Testing Swaps in a Nanobody Against a Barstar-Domain Protein

The target is a Barstar (barnase inhibitor) domain-containing protein from Burkholderiales, and the binder is a nanobody; both are numbered sequentially along the chains shown.

Target sequence: MLMETRKSVLDVSGATSPLYVRQAVARFLGLSLDRELTWEFLRESLVAGSEPSLPVKVTVIGLPRLAALYRDEGCELSAWLRGLEKRHPGISIQVSLHD

Starting nanobody, the first parent sequence: QVQLQESGGGLVQAGGSLRLSCAASERNLDNYVIGWFRQGPGKEREFAAAIDWLLDISYYADSVKGRFTISRDNDKNTVYLQMNSLKPDDTAVYYCAAINSLDARAFRSGSKIDYWGQGTQVTVSS

Every rise, fall or lack of change in binding reported here is a computed estimate, not a measurement, and so are the structures.

Mutant 1. The swaps are D52T and L55Q in CDR2 and R105V in CDR3. By the model's reckoning, the triple variant is a far weaker binder than the parent sequence, which stays in place. In the parent, D52 forms a salt bridge with the target's R71, L55 lies against A67, R71 and C75 while its backbone H-bonds to R82, and R105 pairs with D99. The mutant has no pose the model trusts. Two charged partners and one greasy contact are given up together, which may explain the loss, but the trio can't be separated.

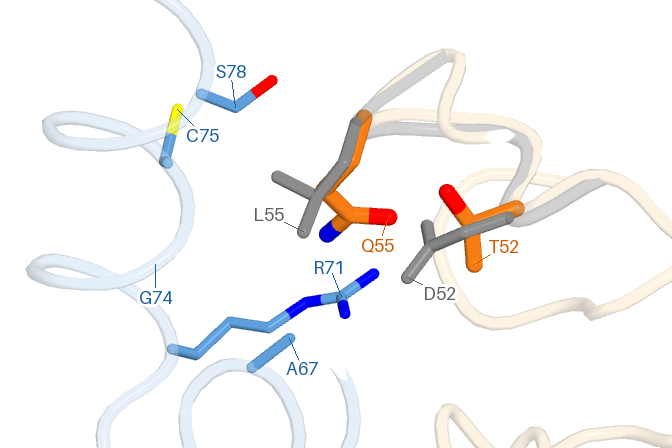
Close-up of L55Q and D52T laid onto the earlier design's pose, with the old side chains in gray, the new ones in orange and the target's A67, R71, G74, C75 and S78 in blue. In every panel, a dashed line is a polar contact in that particular model; the text follows the consensus of the predictions, so the two can differ.

Mutant 2. The swaps are D56Q in CDR2 with L102Y and D103L in CDR3. Bearing these substitutions, the binder is predicted to bind the target far less strongly, so the parent sequence is kept. L102 sits on the target's helical A68 and R71, while D56 only grazes R82 and D103 only grazes P64 and A68. No reliable placement is found for the mutant. L102 has the most to lose, and a larger, more polar tyrosine may not fit its site in this pose, though either neighbor could share the blame.

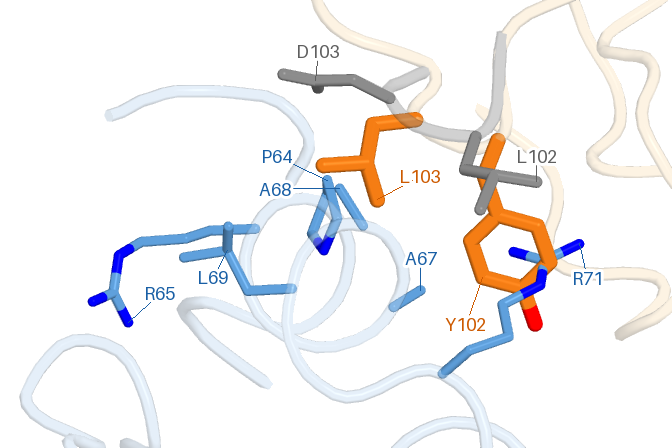
Close-up of L102Y and D103L laid onto the earlier design's pose, with the target's P64, R65, A67, A68, L69 and R71.

Mutant 3. The swap is Y59W, in CDR2. If the binder takes it on, its engagement with the target will likely be severely impaired, and the parent sequence stands. Y59 rests on the target's P64, V95 and L97, a mostly nonpolar patch. Tryptophan is also aromatic, so the chemistry looks compatible, yet the model can't settle on a pose. The extra bulk may be too much for this arrangement.

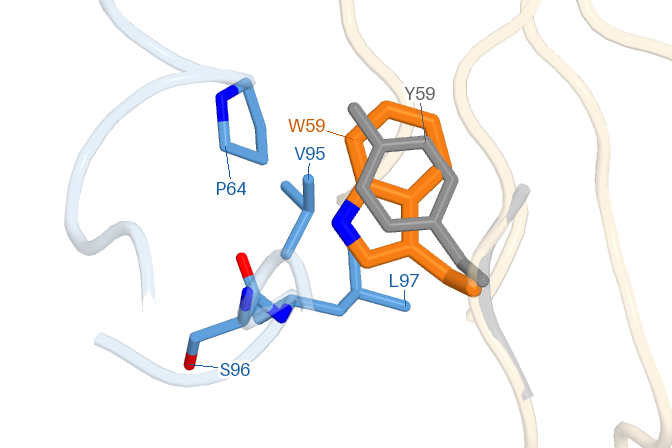
Close-up of Y59W laid onto the earlier design's pose, with the target's P64, V95, S96 and L97.

Mutant 4. The swap is R108P, in CDR3. It is the R108P variant whose binding is assessed here, and that binding is predicted to be stronger than the parent's, so the swap is carried forward. R108 touches the target's L97 and H-bonds to H98; P108 keeps only the L97 contact. The whole pose shifts, however. D30 takes over from D52 as the salt-bridge partner of R71, L54 now meets R71, and L55 reaches L63, while F47 leaves L97 and I57 leaves S78. A plausible reason is that rigid, nonpolar proline suits L97 and steadies the loop.

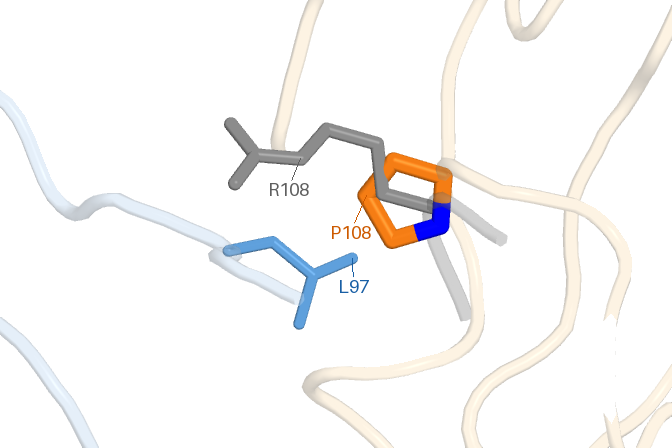
Close-up of R108P, with the old binder laid onto the new pose, and the target's L97.

Mutant 5. Consider S101N, in CDR3, which is predicted to worsen binding greatly; the parent sequence, now with P108, is unchanged. S101 is a small side chain resting on the target's P64. With asparagine there, no dependable pose emerges. The longer amide may simply crowd this spot in the present arrangement.

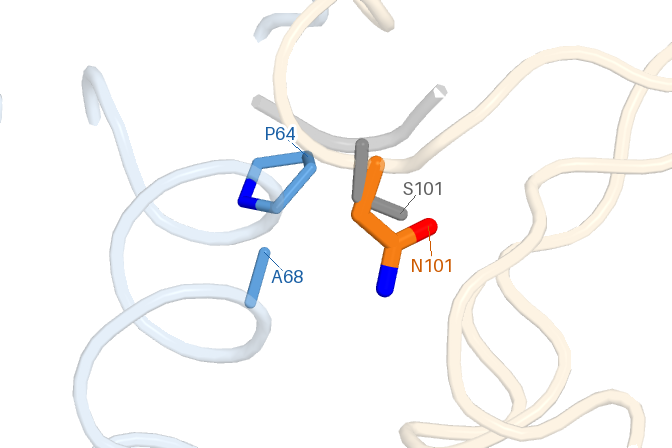
Close-up of S101N, with the target's P64 and A68.

Mutant 6. The swaps are V33I in CDR1, Y59R in CDR2 and S109K in CDR3. By the model's reckoning, the triple variant is a far weaker binder than the parent sequence, which remains. V33 touches the target's P64, Y59 covers P64, V95, S96 and L97, and S109 has no lasting contact. The mutant can't be placed with confidence. Putting a positive charge where Y59 meets a largely nonpolar patch is a likely problem, but the trio hides each swap's share.

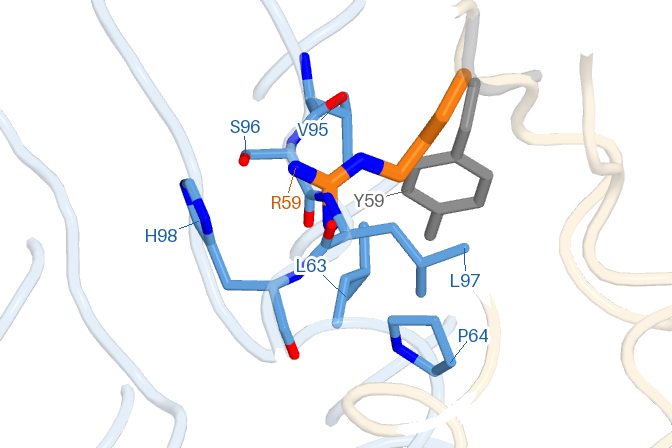
Close-up of Y59R laid onto the earlier design's pose, with the target's L63, P64, V95, S96, L97 and H98.

Mutant 7. The swap is Y59L, again in CDR2. Bearing it, the binder is predicted to bind the target far less strongly, and the parent sequence holds. Leucine stays nonpolar against P64, V95, S96 and L97 but gives up the tyrosine's ring, and the model finds no convincing pose. The smaller contact surface may be the cost. A ring alone is no guarantee, though, since Y59W also failed on the starting sequence.

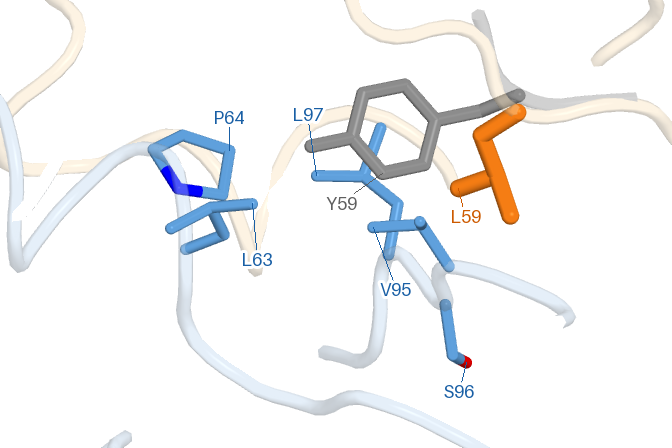
Close-up of Y59L laid onto the earlier design's pose, with the target's L63, P64, V95, S96 and L97.

Mutant 8. The swaps are D30N in CDR1 with S101W and P108G in CDR3. If the binder takes on all three, its engagement with the target will likely be severely impaired, so none is kept. D30 forms the salt bridge with the target's R71, S101 touches P64, and P108 covers L97. Asparagine loses the charge, tryptophan adds great bulk, and glycine has no side chain to offer L97. Any of these could explain the missing confident pose, and the contacts don't say which does.

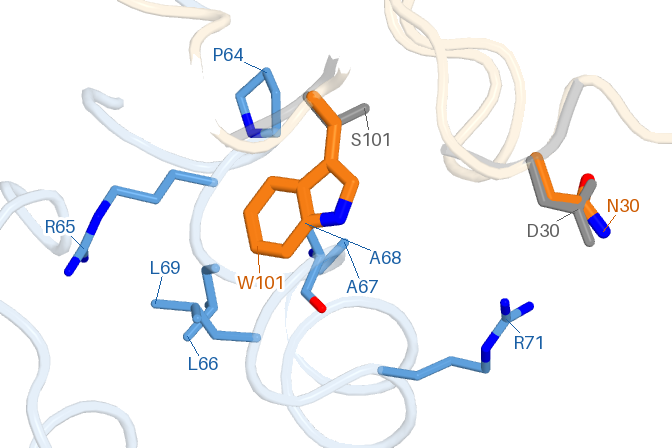
Close-up of S101W and D30N laid onto the earlier design's pose, with the target's P64, R65, L66, A67, A68, L69 and R71.

Mutant 9. The swap is A106L, in CDR3. It is the A106L variant whose binding is assessed here, and that binding is predicted to be weaker than the parent's, so alanine stays. Neither side chain holds a steady contact with the target, yet the binder adopts a different pose. The effect therefore looks indirect: the bulkier leucine may disturb the loop itself.

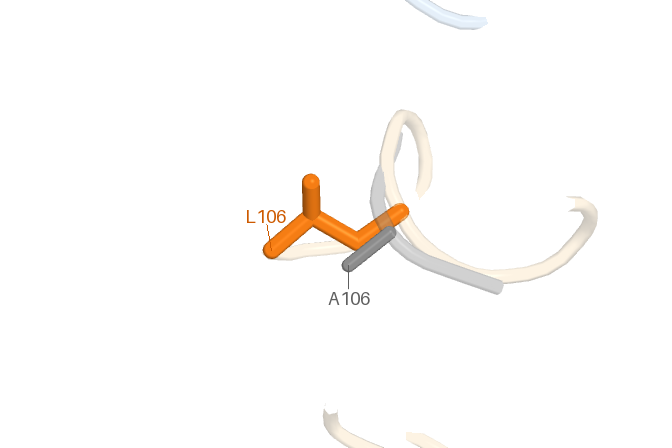
Close-up of A106L, with the old binder laid onto the new pose and no target residue near enough to be drawn.

Mutant 10. Consider L55M, in CDR2, which is predicted to worsen binding greatly; the parent sequence keeps its leucine. L55 nestles among the target's L63, A67 and C75. M55 keeps all three, adds G74, and gains H-bonds from its backbone to S78 and R82. Elsewhere, D52 replaces D30 in the salt bridge with R71, I57 picks up S78, L102 leaves L69 and A104 leaves P64. These contacts don't account for so large a drop.

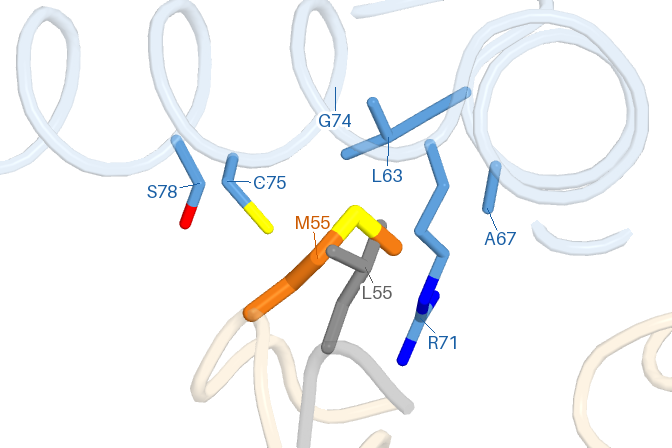
Close-up of L55M, with the target's L63, A67, R71, G74, C75 and S78.

Mutant 11. The swap is R105N, in CDR3. By the model's reckoning, the R105N variant is a stronger binder than the parent sequence, and N105 is carried forward beside P108. R105 lies against the target's acidic D99; N105 does too, and adds an H-bond to it. A short polar amide appears to suit this loop residue without needing a positive charge.

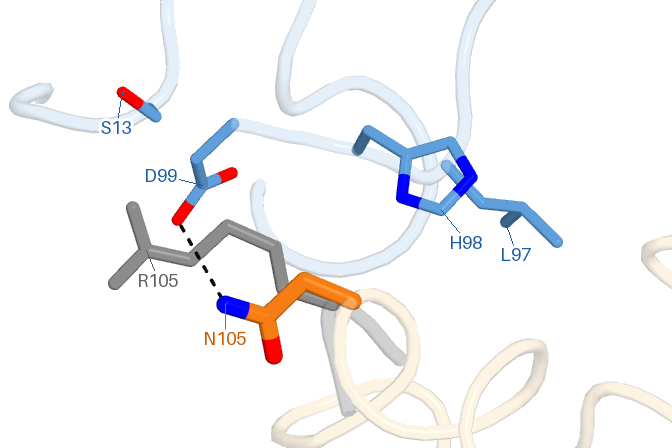
Close-up of R105N, with the target's S13, L97, H98 and D99.

Mutant 12. The swap is Y59W, now tried on the parent sequence with N105 and P108. Bearing it, the binder is predicted to bind the target more strongly, and W59 is carried forward. Y59 lies against V95, S96 and L97; W59 covers P64 and L97, and its side chain H-bonds to the backbone of V95. V33, D52 and S101 all lose their contact with P64. Tryptophan's large aromatic surface and H-bonding ability probably both help. The same swap failed on the starting sequence, so its value seems to depend on the surrounding pose.

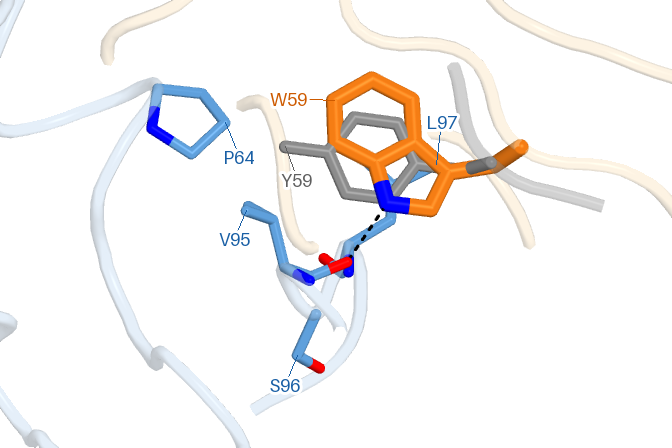
Close-up of Y59W, with the target's P64, V95, S96 and L97.

Mutant 13. The swaps are N31D in CDR1 with D52V and L55M in CDR2. If the binder takes on all three, its engagement with the target will likely be severely impaired, and the parent sequence stays. D31 and V52 firm up what were slight contacts with A68 and P64. M55 meets L63, L66, A67 and G74 but loses C75 and the backbone H-bond to R82. L54, I57 and W59 even gain contacts, with A67, L63 and V95. The lost H-bond may matter, and L55M also failed alone, but the trio leaves the cause open.

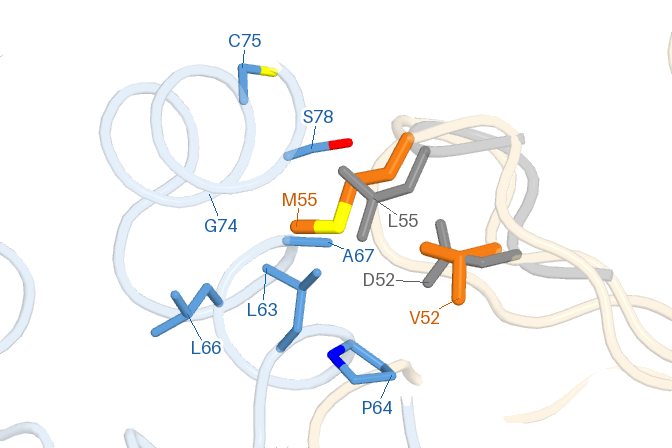
Close-up of L55M and D52V, with the target's L63, P64, L66, A67, G74, C75 and S78.

Mutant 14. The swap is A104L, in CDR3. It is the A104L variant whose binding is assessed here, and that binding is predicted to be far weaker than the parent's, so alanine is retained. A104 fits against the target's P64. Leucine is just as nonpolar, but no trustworthy pose results, which suggests that size, not greasiness, is the trouble.

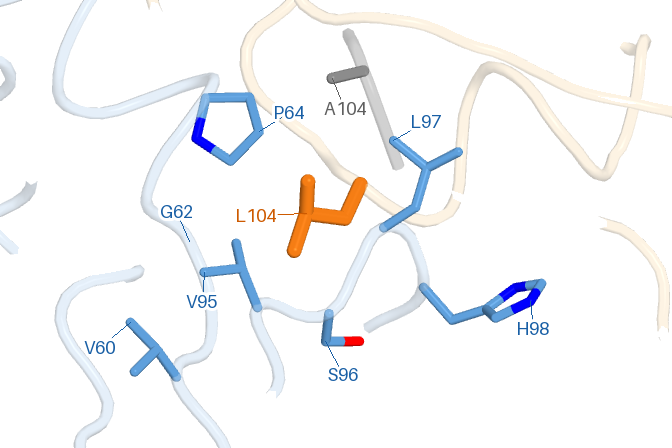
Close-up of A104L laid onto the earlier design's pose, with the target's V60, G62, P64, V95, S96, L97 and H98.

Mutant 15. Consider D52H in CDR2 with S101N and L102Y in CDR3, a trio predicted to improve binding; all three are carried forward. D52 only grazes P64, whereas H52 rests on it and H-bonds through its side chain to its backbone. S101 has slight contacts with P64, R65 and A68, whereas N101 settles on A68. L102 covers A68 and L69, whereas Y102 covers R65 and L69 and H-bonds to R65. A104 loses P64. The added polar contacts may explain the gain, but no single swap can claim it. S101N failed alone on an earlier parent, and L102Y failed in an earlier trio.

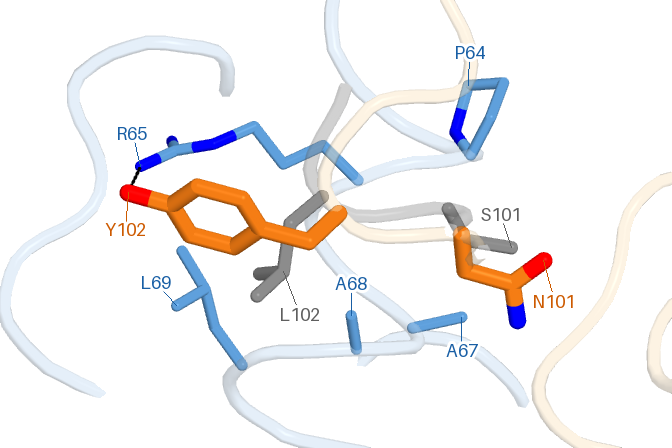
Close-up of L102Y and S101N, with the target's P64, R65, A67, A68 and L69.

Mutant 16. The swap is L55Q, in CDR2. By the model's reckoning, the L55Q variant is a far weaker binder than the parent sequence, which is kept. L55 sits on L63 and C75, and its backbone H-bonds to R82. With glutamine, the model has no pose it can stand behind. A polar amide is probably a poor match for this greasy helical site.

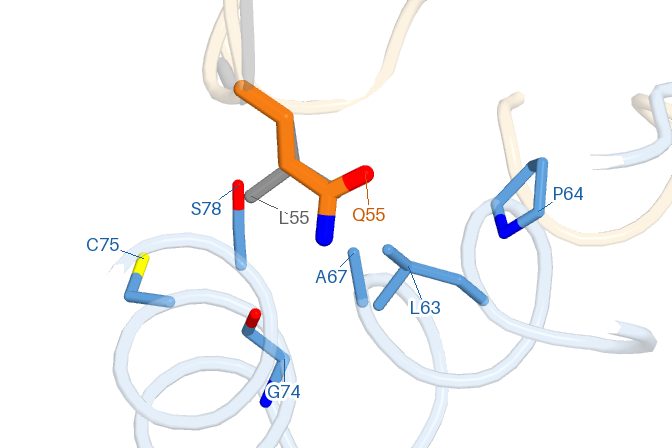
Close-up of L55Q laid onto the earlier design's pose, with the target's L63, P64, A67, G74, C75 and S78.

Mutant 17. The swap is N105R, which restores the original CDR3 arginine. Bearing it, the binder is predicted to bind the target with about the same strength, and the parent sequence keeps N105. N105 touches H98 and D99 and H-bonds to D99. R105 gives up H98 but forms a salt bridge with D99, along with a backbone-to-backbone H-bond. The charge pairing and the amide's contacts seem to be roughly equal answers to D99.

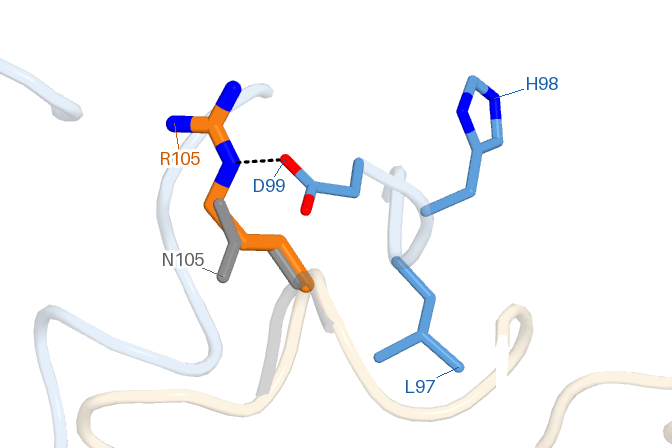
Close-up of N105R, with the target's L97, H98 and D99.

Mutant 18. The swap is F107A, in CDR3. If the binder takes it on, its engagement with the target will likely be severely impaired, so phenylalanine stays. F107 only brushes L97, and A107 touches nothing steadily. The larger changes lie elsewhere: H52 loses its H-bond to the backbone of P64, W59 leaves P64, and N101 leaves A68, while Y102 gains A68. F107's bulk may support the shape of the loop more than it grips the target.

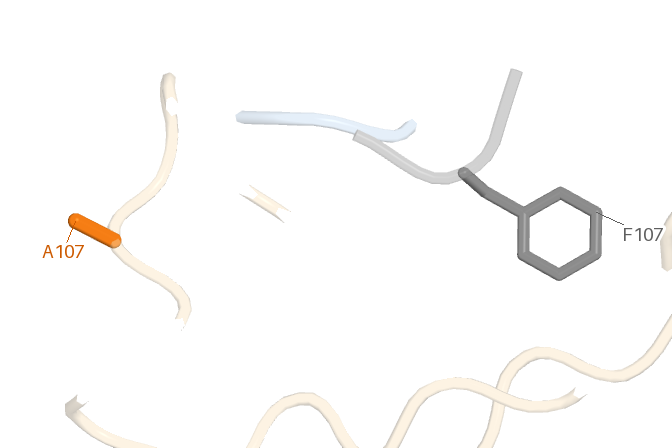
Close-up of F107A, with the old binder laid onto the new pose and no target residue near enough to be drawn.

Mutant 19. The swap is S58T, in CDR2. It is the S58T variant whose binding is assessed here, and that binding is predicted to be about on par with the parent's, which is left as it was. Neither side chain has a steady contact with the target, so a small change between two hydroxyl-bearing residues has little to disturb.

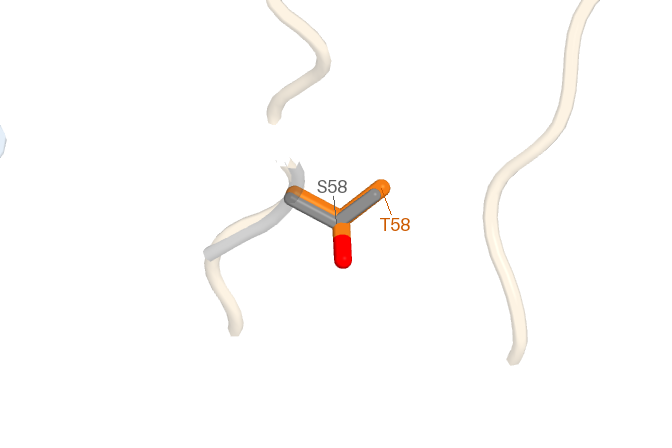
Close-up of S58T, with no target residue near enough to be drawn.

The overall best is the sequence from mutant 15, with D52H, Y59W, S101N, L102Y, R105N and R108P, and it is predicted to bind far more strongly than the start: QVQLQESGGGLVQAGGSLRLSCAASERNLDNYVIGWFRQGPGKEREFAAAIHWLLDISWYADSVKGRFTISRDNDKNTVYLQMNSLKPDDTAVYYCAAINNYDANAFPSGSKIDYWGQGTQVTVSS

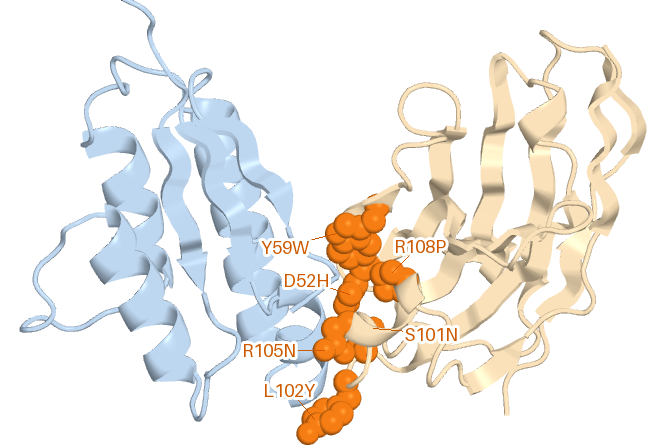
The whole final complex, with the target in pale blue, the binder in pale orange and the side chains that differ from the start as orange spheres.

What this target wants from a binder, as far as the predictions go, is a greasy center with polar contacts around it. At 55, they favor leucine against L63 and C75: glutamine and methionine each fail alone. At 59, they favor a large aromatic. Tryptophan is best here, but only once positions 105 and 108 have changed; leucine fails, and arginine fails in a trio.

Around that center, D99 is served about equally well by asparagine or arginine at 105, while valine appears only in a failed trio. R71 calls for an acid, supplied by D30 in the final design, though D30N was never tested alone. At 108, proline is favored over arginine against L97. Histidine at 52, asparagine at 101 and tyrosine at 102 work as a set, with their separate shares unknown.

The predictions also advise against adding bulk at 104 or 106, or removing it at 107, even where direct contact is slight or absent. Position 58 tolerates a swap from serine to threonine. Finally, a swap that fails on one parent sequence may deserve another try after the pose has shifted, as Y59W shows.